# Antibody Fv variants against a Bacteroidota 3-hydroxyacyl-ACP dehydratase

Target, 3-hydroxyacyl-ACP dehydratase: MKKLFTIESVTATEPGNFRATARLNTTHEVFQGHFPEVPILPGVCSLYLIRICTETILGKKLQYVAVGTCKFSSVVEPLREETLLMNAKTEVQEETNEIKVSAELQYGTHPVLKMQALMKEVGI

Starting Fv, numbered sequentially along each chain: VH: EVQLQQSGPELVKPGASVKMSCKASGYTSTDDYIHWNKQSHGKSLEWIGYIIPGSTFNGYNHKFKGKATLTVDKSSSTAYMDVRTLTSEDSAVYYCGRSKFNSNTYWGQGTTLTVSS VL: DVLMTQTPLSLPVSLGDQASISCRSSQTEDELIDDETLEWYLQKPGQSPKLLIYKISNRESGVPDRFSGSGSGTDFTLKISRVEAEDLGVYYCFQNLYGRQTFGGGTKLEIK

Here is the predicted structure of the unmutated complex.
Amino acid sequence: MKKLFTIESVTATEPGNFRATARLNTTHEVFQGHFPEVPILPGVCSLYLIRICTETILGKKLQYVAVGTCKFSSVVEPLREETLLMNAKTEVQEETNEIKVSAELQYGTHPVLKMQALMKEVGI
Amino acid sequence: EVQLQQSGPELVKPGASVKMSCKASGYTSTDDYIHWNKQSHGKSLEWIGYIIPGSTFNGYNHKFKGKATLTVDKSSSTAYMDVRTLTSEDSAVYYCGRSKFNSNTYWGQGTTLTVSS
Amino acid sequence: DVLMTQTPLSLPVSLGDQASISCRSSQTEDELIDDETLEWYLQKPGQSPKLLIYKISNRESGVPDRFSGSGSGTDFTLKISRVEAEDLGVYYCFQNLYGRQTFGGGTKLEIK
């Protein structure tokens, strides 16, 4: 029952910022469904990881409200195991209490994703 | 080796507030998570929340939002928990713990809080 | 909300017996994340909990090799191969999911 990600750390860096690391299961079936020459980590999987790490550091359950992004789709070589590295900034939006998240995700030294998004705490 | 020394027992009246401390000695890091847990007599532990020294990040169990407030003084390596509007249900042993994200926790000895009319 | 369910709640033994304690997590959201944060603690009367096992099966420094942890997914087990008097107390499983920490309800290991 091996999943796609194993999160290894989520660490505060600067006020409002965090860094996270994860291992990627390069044998996961998600890579078998991509075209065979260039396996790609799907953007929705990256967004999932970013949300979970953000929830972890903020101690809140969150959902995406809106996603704006400038993407680099990463080639993930299934035979190479590298660290996924996330650097993120969070800022609470005074008017809405939504959380603006800017995140960069790398695999080894290769960019995977840059994004900006809004999240909100799941209803209480 | 990290050792955590918590403040002594507290006996307080309902409606009051209390501030407990947790002082670290030995090597510590500003990216450590400092967790607080509540253990009512004869029961398991309930996680209250965490704070990370030198950051704006706190996380709270929703049950304790507005009830507990976590702070830290980096210069003295001391974490604090304020518990307000005390009732008899707040009587418990409170533990601080210190860890990295995905590592074992070093525990303080506990602070016994008794709320008695 | 994650619940950690331990069984049994009380486990009477004779010294030298093998003991087995089960823990089940009610985890429902992690379809993509392997979470290896499952830990076991022992709490003796008047003491804080002490870590025995971390990451499902790794013994903390100084923990005797008669303690072993196993499991995967939502089902986990702590075994004590030969119970000694110093092993008596309450055992807790513990999990950290999405920054939220949860303890099991406890299992009291006691002499028959």

Every structure and outcome here reflects a computed view of the interface, not a laboratory measurement.

Variant 1. The edits were heavy isoleucine 52 to valine, light aspartate 34 to serine and light tyrosine 98 to asparagine. Heavy Ile52 had grazed target Ala12 and Ile57, light Asp34 had touched target Lys3 and paired backbones with Phe5, and light Tyr98 had rested on target Ile52. Following these edits, predicted binding was reduced, and the starting Fv remained the working design. No reliable pose emerged to explain the loss.

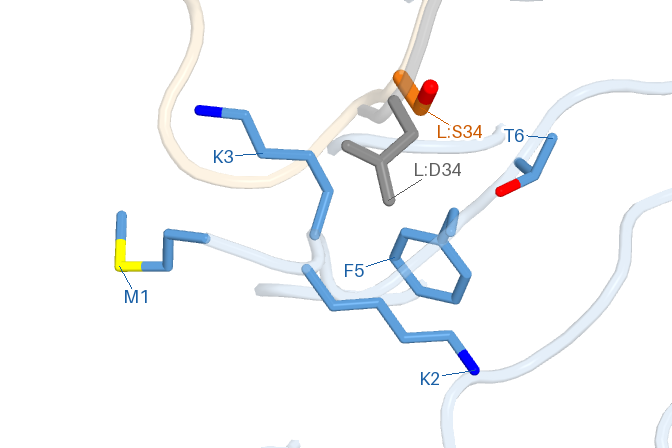
Light aspartate 34 (gray) to serine (orange), with target residues including Lys3, Phe5 and Thr6 in blue. Here and below, any dashes link polar atoms that lie close in one sampled model; the text counts only contacts that most of the models share.

Variant 2. The edit was light glutamate 29 to glycine, at a position with no consistent target contact. The variant's predicted grip was tighter than before, and it became the working design. Light Gly29 only brushed target Lys3, so contacts did not explain the gain. Added flexibility or less charge in this acidic loop may have helped.

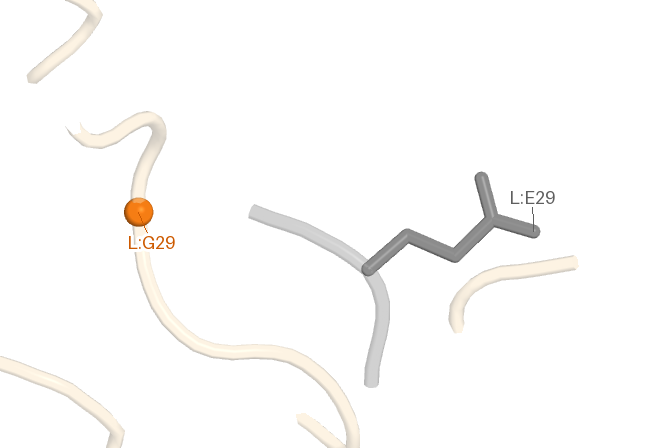
Light glutamate 29 to glycine, with the old binder laid onto the new pose and no target residue near enough to draw.

Variant 3. The edits were heavy threonine 56 to aspartate, heavy phenylalanine 57 to tyrosine and light tyrosine 98 to arginine. Heavy Thr56 had skimmed target Pro15 and Gly16, heavy Phe57 had lain against target Ala12, Gly16, Asn17, Ile57 and Leu58, and light Tyr98 had touched target Ile52. The computed verdict was improved binding, and all three edits were kept.

Heavy Tyr57 retained the ring's contacts, also reached target Phe18, and hydrogen-bonded to target Thr90 and the backbone of Gly16 and Asn17. Light Arg98 lay on target Ile52 and Thr56 and formed a salt bridge with Glu55, while heavy Asp56 only grazed target Pro15. Adding polar bonds without giving up packing probably helped, though no edit was tested alone.

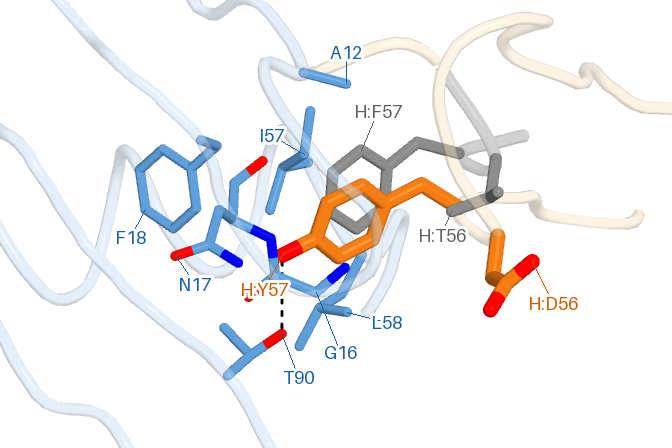
Heavy phenylalanine 57 to tyrosine and threonine 56 to aspartate, with target residues including Gly16, Asn17, Phe18 and Thr90.

Variant 4. The edit was light isoleucine 33 to valine. The isoleucine had sat on a hydrophobic patch of target Phe5, Ile7, Tyr48 and Ile52. The predicted effect was neutral for binding, and the working design stayed as it was. Valine reached the same residues, suggesting that the extra carbon of isoleucine was dispensable.

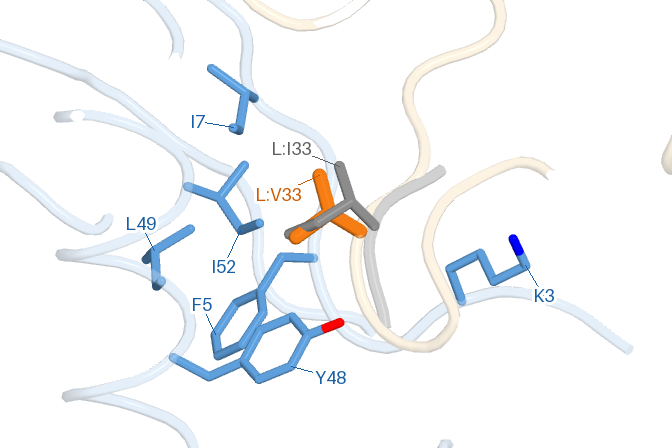
Light isoleucine 33 to valine, with target residues including Phe5, Ile7, Tyr48 and Ile52.

Variant 5. Heavy serine 55 to glycine and heavy phenylalanine 101 to tyrosine were combined with light isoleucine 33 to valine. Heavy Ser55 had brushed target Ala12, Glu14 and Pro15, heavy Phe101 had covered target Ile7 through Val10 and Thr56, and light Ile33 had occupied its hydrophobic patch. The modelled interface was likely better than that of the working design, and all three edits were carried forward.

Heavy Gly55 made a backbone-to-backbone hydrogen bond with target Gly16, while heavy Tyr101 and light Val33 kept their predecessors' contacts. Packing was lost between heavy Ile52 and target Ala12, and between light Leu32 and target Leu4. Since the valine had been neutral alone, the gain probably came from one or both heavy edits, with glycine perhaps letting the backbones approach.

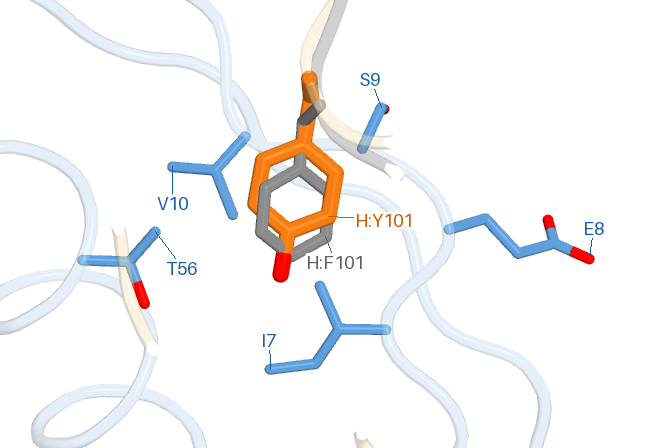
Heavy phenylalanine 101 to tyrosine, with target Ile7 through Val10 and Thr56.

Variant 6. The edits were heavy tyrosine 101 to phenylalanine, light leucine 32 to aspartate and light arginine 98 to proline. Heavy Tyr101 had covered target Ile7 through Val10 and Thr56. Light Leu32 had paired backbones with target Leu4 and Phe5 and touched Tyr48, and light Arg98 had engaged target Ile52, Glu55 and Thr56. Following these edits, predicted binding was reduced, and none was kept.

Heavy Phe101 merely grazed target Glu8, and light Asp32 kept only the backbone bond to target Leu4. Light Pro98 touched target Glu55, Thr56 and Gly59 without a salt bridge, and light Arg100 lost its bond to target Gly59. Phenylalanine had packed well at heavy 101 earlier, so the light edits may have shifted the pose.

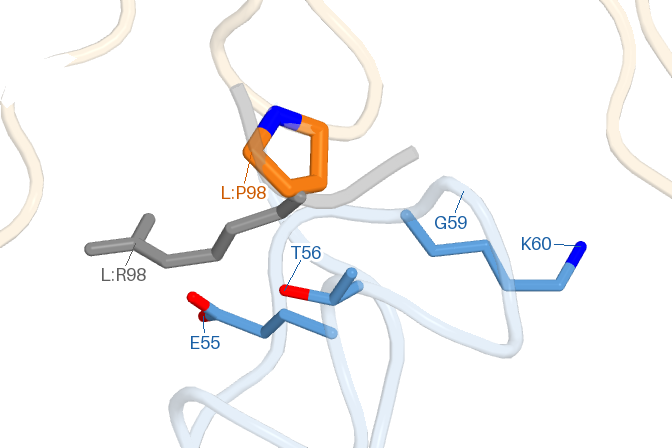
Light arginine 98 to proline, with target Glu55, Thr56, Gly59 and Lys60, and the old binder laid onto the new pose.

Variant 7. The edit was light leucine 97 to tyrosine, where the leucine had made no lasting target contact. The predicted grip was no tighter or looser than before, and the working design kept leucine. The tyrosine found no steady partner either, which probably explained the result, although light Leu32 regained its packing against target Leu4.

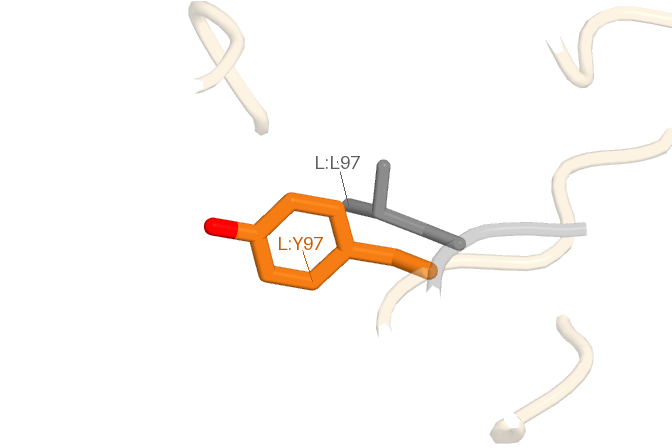
Light leucine 97 to tyrosine, with no target residue near enough to draw.

Variant 8. The edit was heavy glycine 55 to asparagine. The glycine had paired backbones with target Gly16. The computed verdict was greatly worsened binding, and the edit was dropped. Heavy Asn55 lacked that bond and leaned on target Pro15, with which heavy Asp56 lost contact. A side chain here probably held the loops apart or disfavored a backbone shape open to glycine.

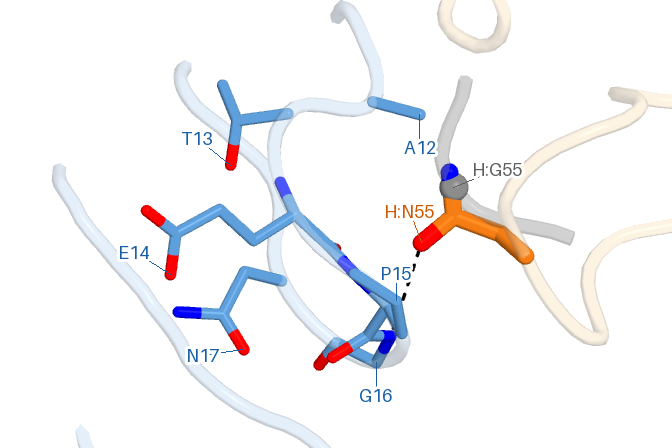
Heavy glycine 55 to asparagine, with target Ala12 through Asn17.

Variant 9. The edit was heavy aspartate 31 to glutamate, where the aspartate had rested on target Thr11. The predicted effect was favorable for binding, and this became the working design. Heavy Glu31 touched both target Thr11 and Thr13, and its backbone hydrogen-bonded to Thr11. With the charge unchanged, longer reach was the likely benefit. Heavy Asp56 lost its packing on target Pro15 and light Arg98 its salt bridge to target Glu55, suggesting that neither contact was essential.

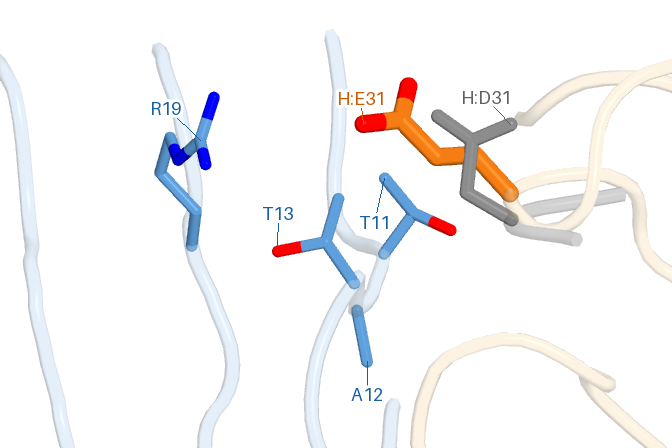
Heavy aspartate 31 to glutamate, with target Thr11, Ala12, Thr13 and Arg19.

Variant 10. The edits were heavy glutamate 31 to serine, heavy isoleucine 34 to valine and light glycine 29 to glutamate. Of the old residues, only heavy Glu31 had made steady contact, with target Thr11 and Thr13. The modelled interface was likely worse than that of the working design, which was retained.

Heavy Ser31 kept only the packing on target Thr11, heavy Val34 had no steady partner, and light Glu29 grazed target Lys3. Hydrogen bonds from heavy Tyr50 to target Thr56 and from heavy Gly54 to target Glu14 also disappeared. The shorter serine was a plausible cause, but this variant did not isolate it.

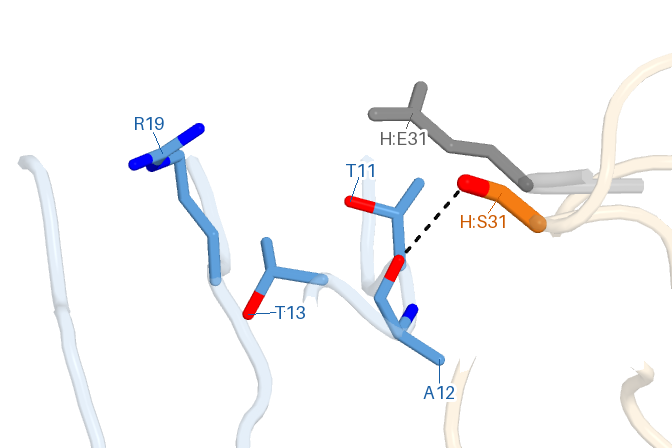
Heavy glutamate 31 to serine, with target Thr11, Ala12, Thr13 and Arg19.

Variant 11. The edits, all in the heavy chain, were tyrosine 50 to asparagine, glycine 55 to threonine and tyrosine 57 to leucine. Heavy Tyr50 had bonded to the backbone of target Thr56, Ile57 and Gly59, and heavy Gly55 had skimmed target Ala12 through Gly16. Heavy Tyr57 had combined broad packing with bonds to target Gly16, Asn17 and Thr90. Following these edits, predicted binding was sharply reduced, and all were discarded. The complex could not be modelled with confidence. Losing both hydrogen-bonding rings and crowding the glycine site were possible causes.

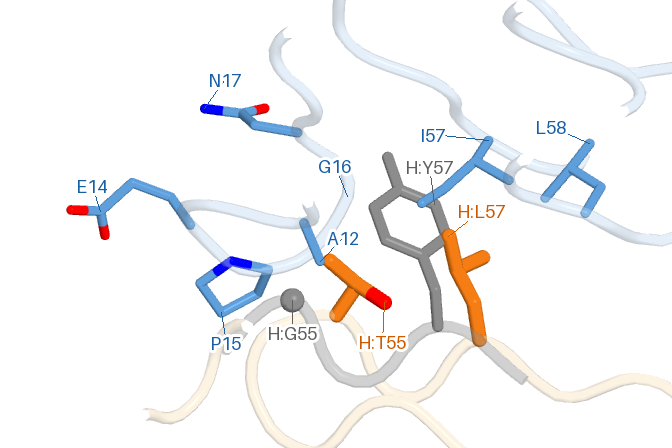
Heavy tyrosine 57 to leucine and glycine 55 to threonine, with target residues including Pro15, Gly16, Asn17 and Ile57.

Variant 12. The edits were heavy tyrosine 50 to threonine, heavy glycine 55 to lysine and light valine 33 to isoleucine. Heavy Tyr50 had bonded to the target backbone at Thr56, Ile57 and Gly59, heavy Gly55 had brushed the target loop around Pro15, and light Val33 had touched target Phe5 and Ile7. The predicted grip was far looser than before, and the working design stood. There was no dependable pose to inspect. Isoleucine and valine had been interchangeable at light 33, which pointed to the heavy edits.

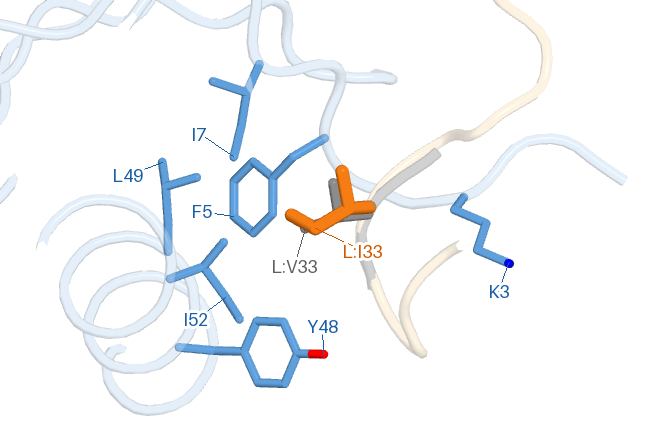
Light valine 33 to isoleucine, with target residues including Phe5, Ile7, Tyr48 and Ile52.

Variant 13. The edits, all in the heavy chain, were threonine 30 to arginine, glutamate 31 to proline and tyrosine 101 to lysine. Heavy Thr30 had grazed target Ala12, heavy Glu31 had held target Thr11 and Thr13, and heavy Tyr101 had covered target Ile7 through Val10 and Thr56. The computed verdict was greatly worsened binding, and nothing was carried forward.

Heavy Arg30 touched target Thr11 and heavy Pro31 met target Thr13 through Pro15, but heavy Lys101 found no steady partner. Heavy Tyr33, Tyr50 and Gly54 lost their bonds to target Val10, Thr56 and Glu14, respectively, although the salt bridge of light Arg98 returned. Flexible, charged lysine probably could not replace a flat ring on the target strand, and proline may have reshaped its own loop.

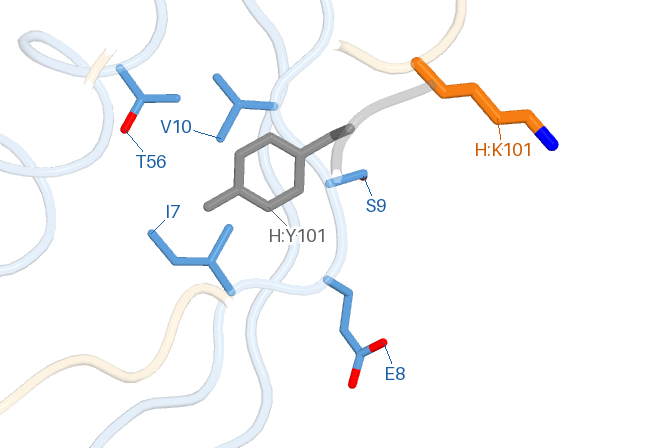
Heavy tyrosine 101 to lysine, with target Ile7 through Val10 and Thr56.

Variant 14. Heavy glutamate 31 to serine was tested alone, replacing the residue that had held target Thr11 and Thr13. The predicted effect was strongly unfavorable for binding, and glutamate stayed. Heavy Ser31 only brushed target Thr11 and Ala12, and heavy Gly54 lost its backbone bond to target Glu14. The longer glutamate therefore seemed to help seat the neighboring binder loop as well. The contacts did not clearly explain why variant 10, which shared this edit, had lost less.

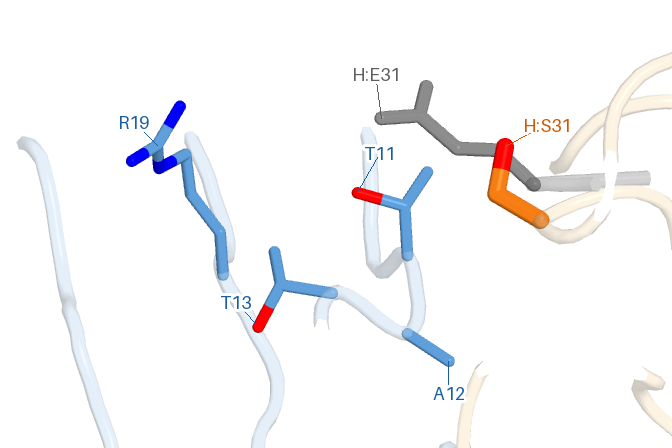
Heavy glutamate 31 to serine, with target Thr11 through Thr13 and Arg19.

The best design was variant 9, with a confidently modelled interface and far better predicted binding than the start. It carried heavy Glu31, Gly55, Asp56, Tyr57 and Tyr101, and light Gly29, Val33 and Arg98.

Final sequence: VH: EVQLQQSGPELVKPGASVKMSCKASGYTSTEDYIHWNKQSHGKSLEWIGYIIPGGDYNGYNHKFKGKATLTVDKSSSTAYMDVRTLTSEDSAVYYCGRSKYNSNTYWGQGTTLTVSS VL: DVLMTQTPLSLPVSLGDQASISCRSSQTGDELVDDETLEWYLQKPGQSPKLLIYKISNRESGVPDRFSGSGSGTDFTLKISRVEAEDLGVYYCFQNLRGRQTFGGGTKLEIK

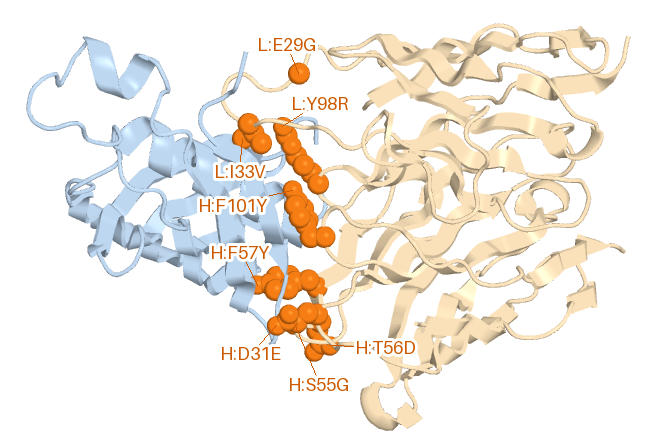
The final complex, with the target pale blue, the binder pale orange and side chains that differ from the start as orange spheres.

In the heavy chain, the predictions favored aromatic rings, several of which also bonded to the target's backbone. Heavy Tyr57 sat between the target's Gly16 loop and the helix end at Ile57 and Leu58, and heavy Tyr50 bonded to that helix end. Heavy Tyr101 and the never-edited heavy Tyr33 engaged the target strand around Val10. Single edits supported glutamate over shorter side chains at heavy 31, and glycine at heavy 55 and light 29.

In the light chain, the favored design paired the backbones of Leu32 and Asp34 with the target around Phe5. Either valine or isoleucine suited light 33 on the hydrophobic patch, and light Arg98 lay along the target helix, apparently without needing its salt bridge.

The predictions argued most clearly against serine at heavy 31 and a side chain such as asparagine at heavy 55. On the evidence of combined edits only, they also disfavored removing the rings at heavy 50, 57 and 101, and placing aspartate at light 32, serine at light 34, or asparagine or proline at light 98.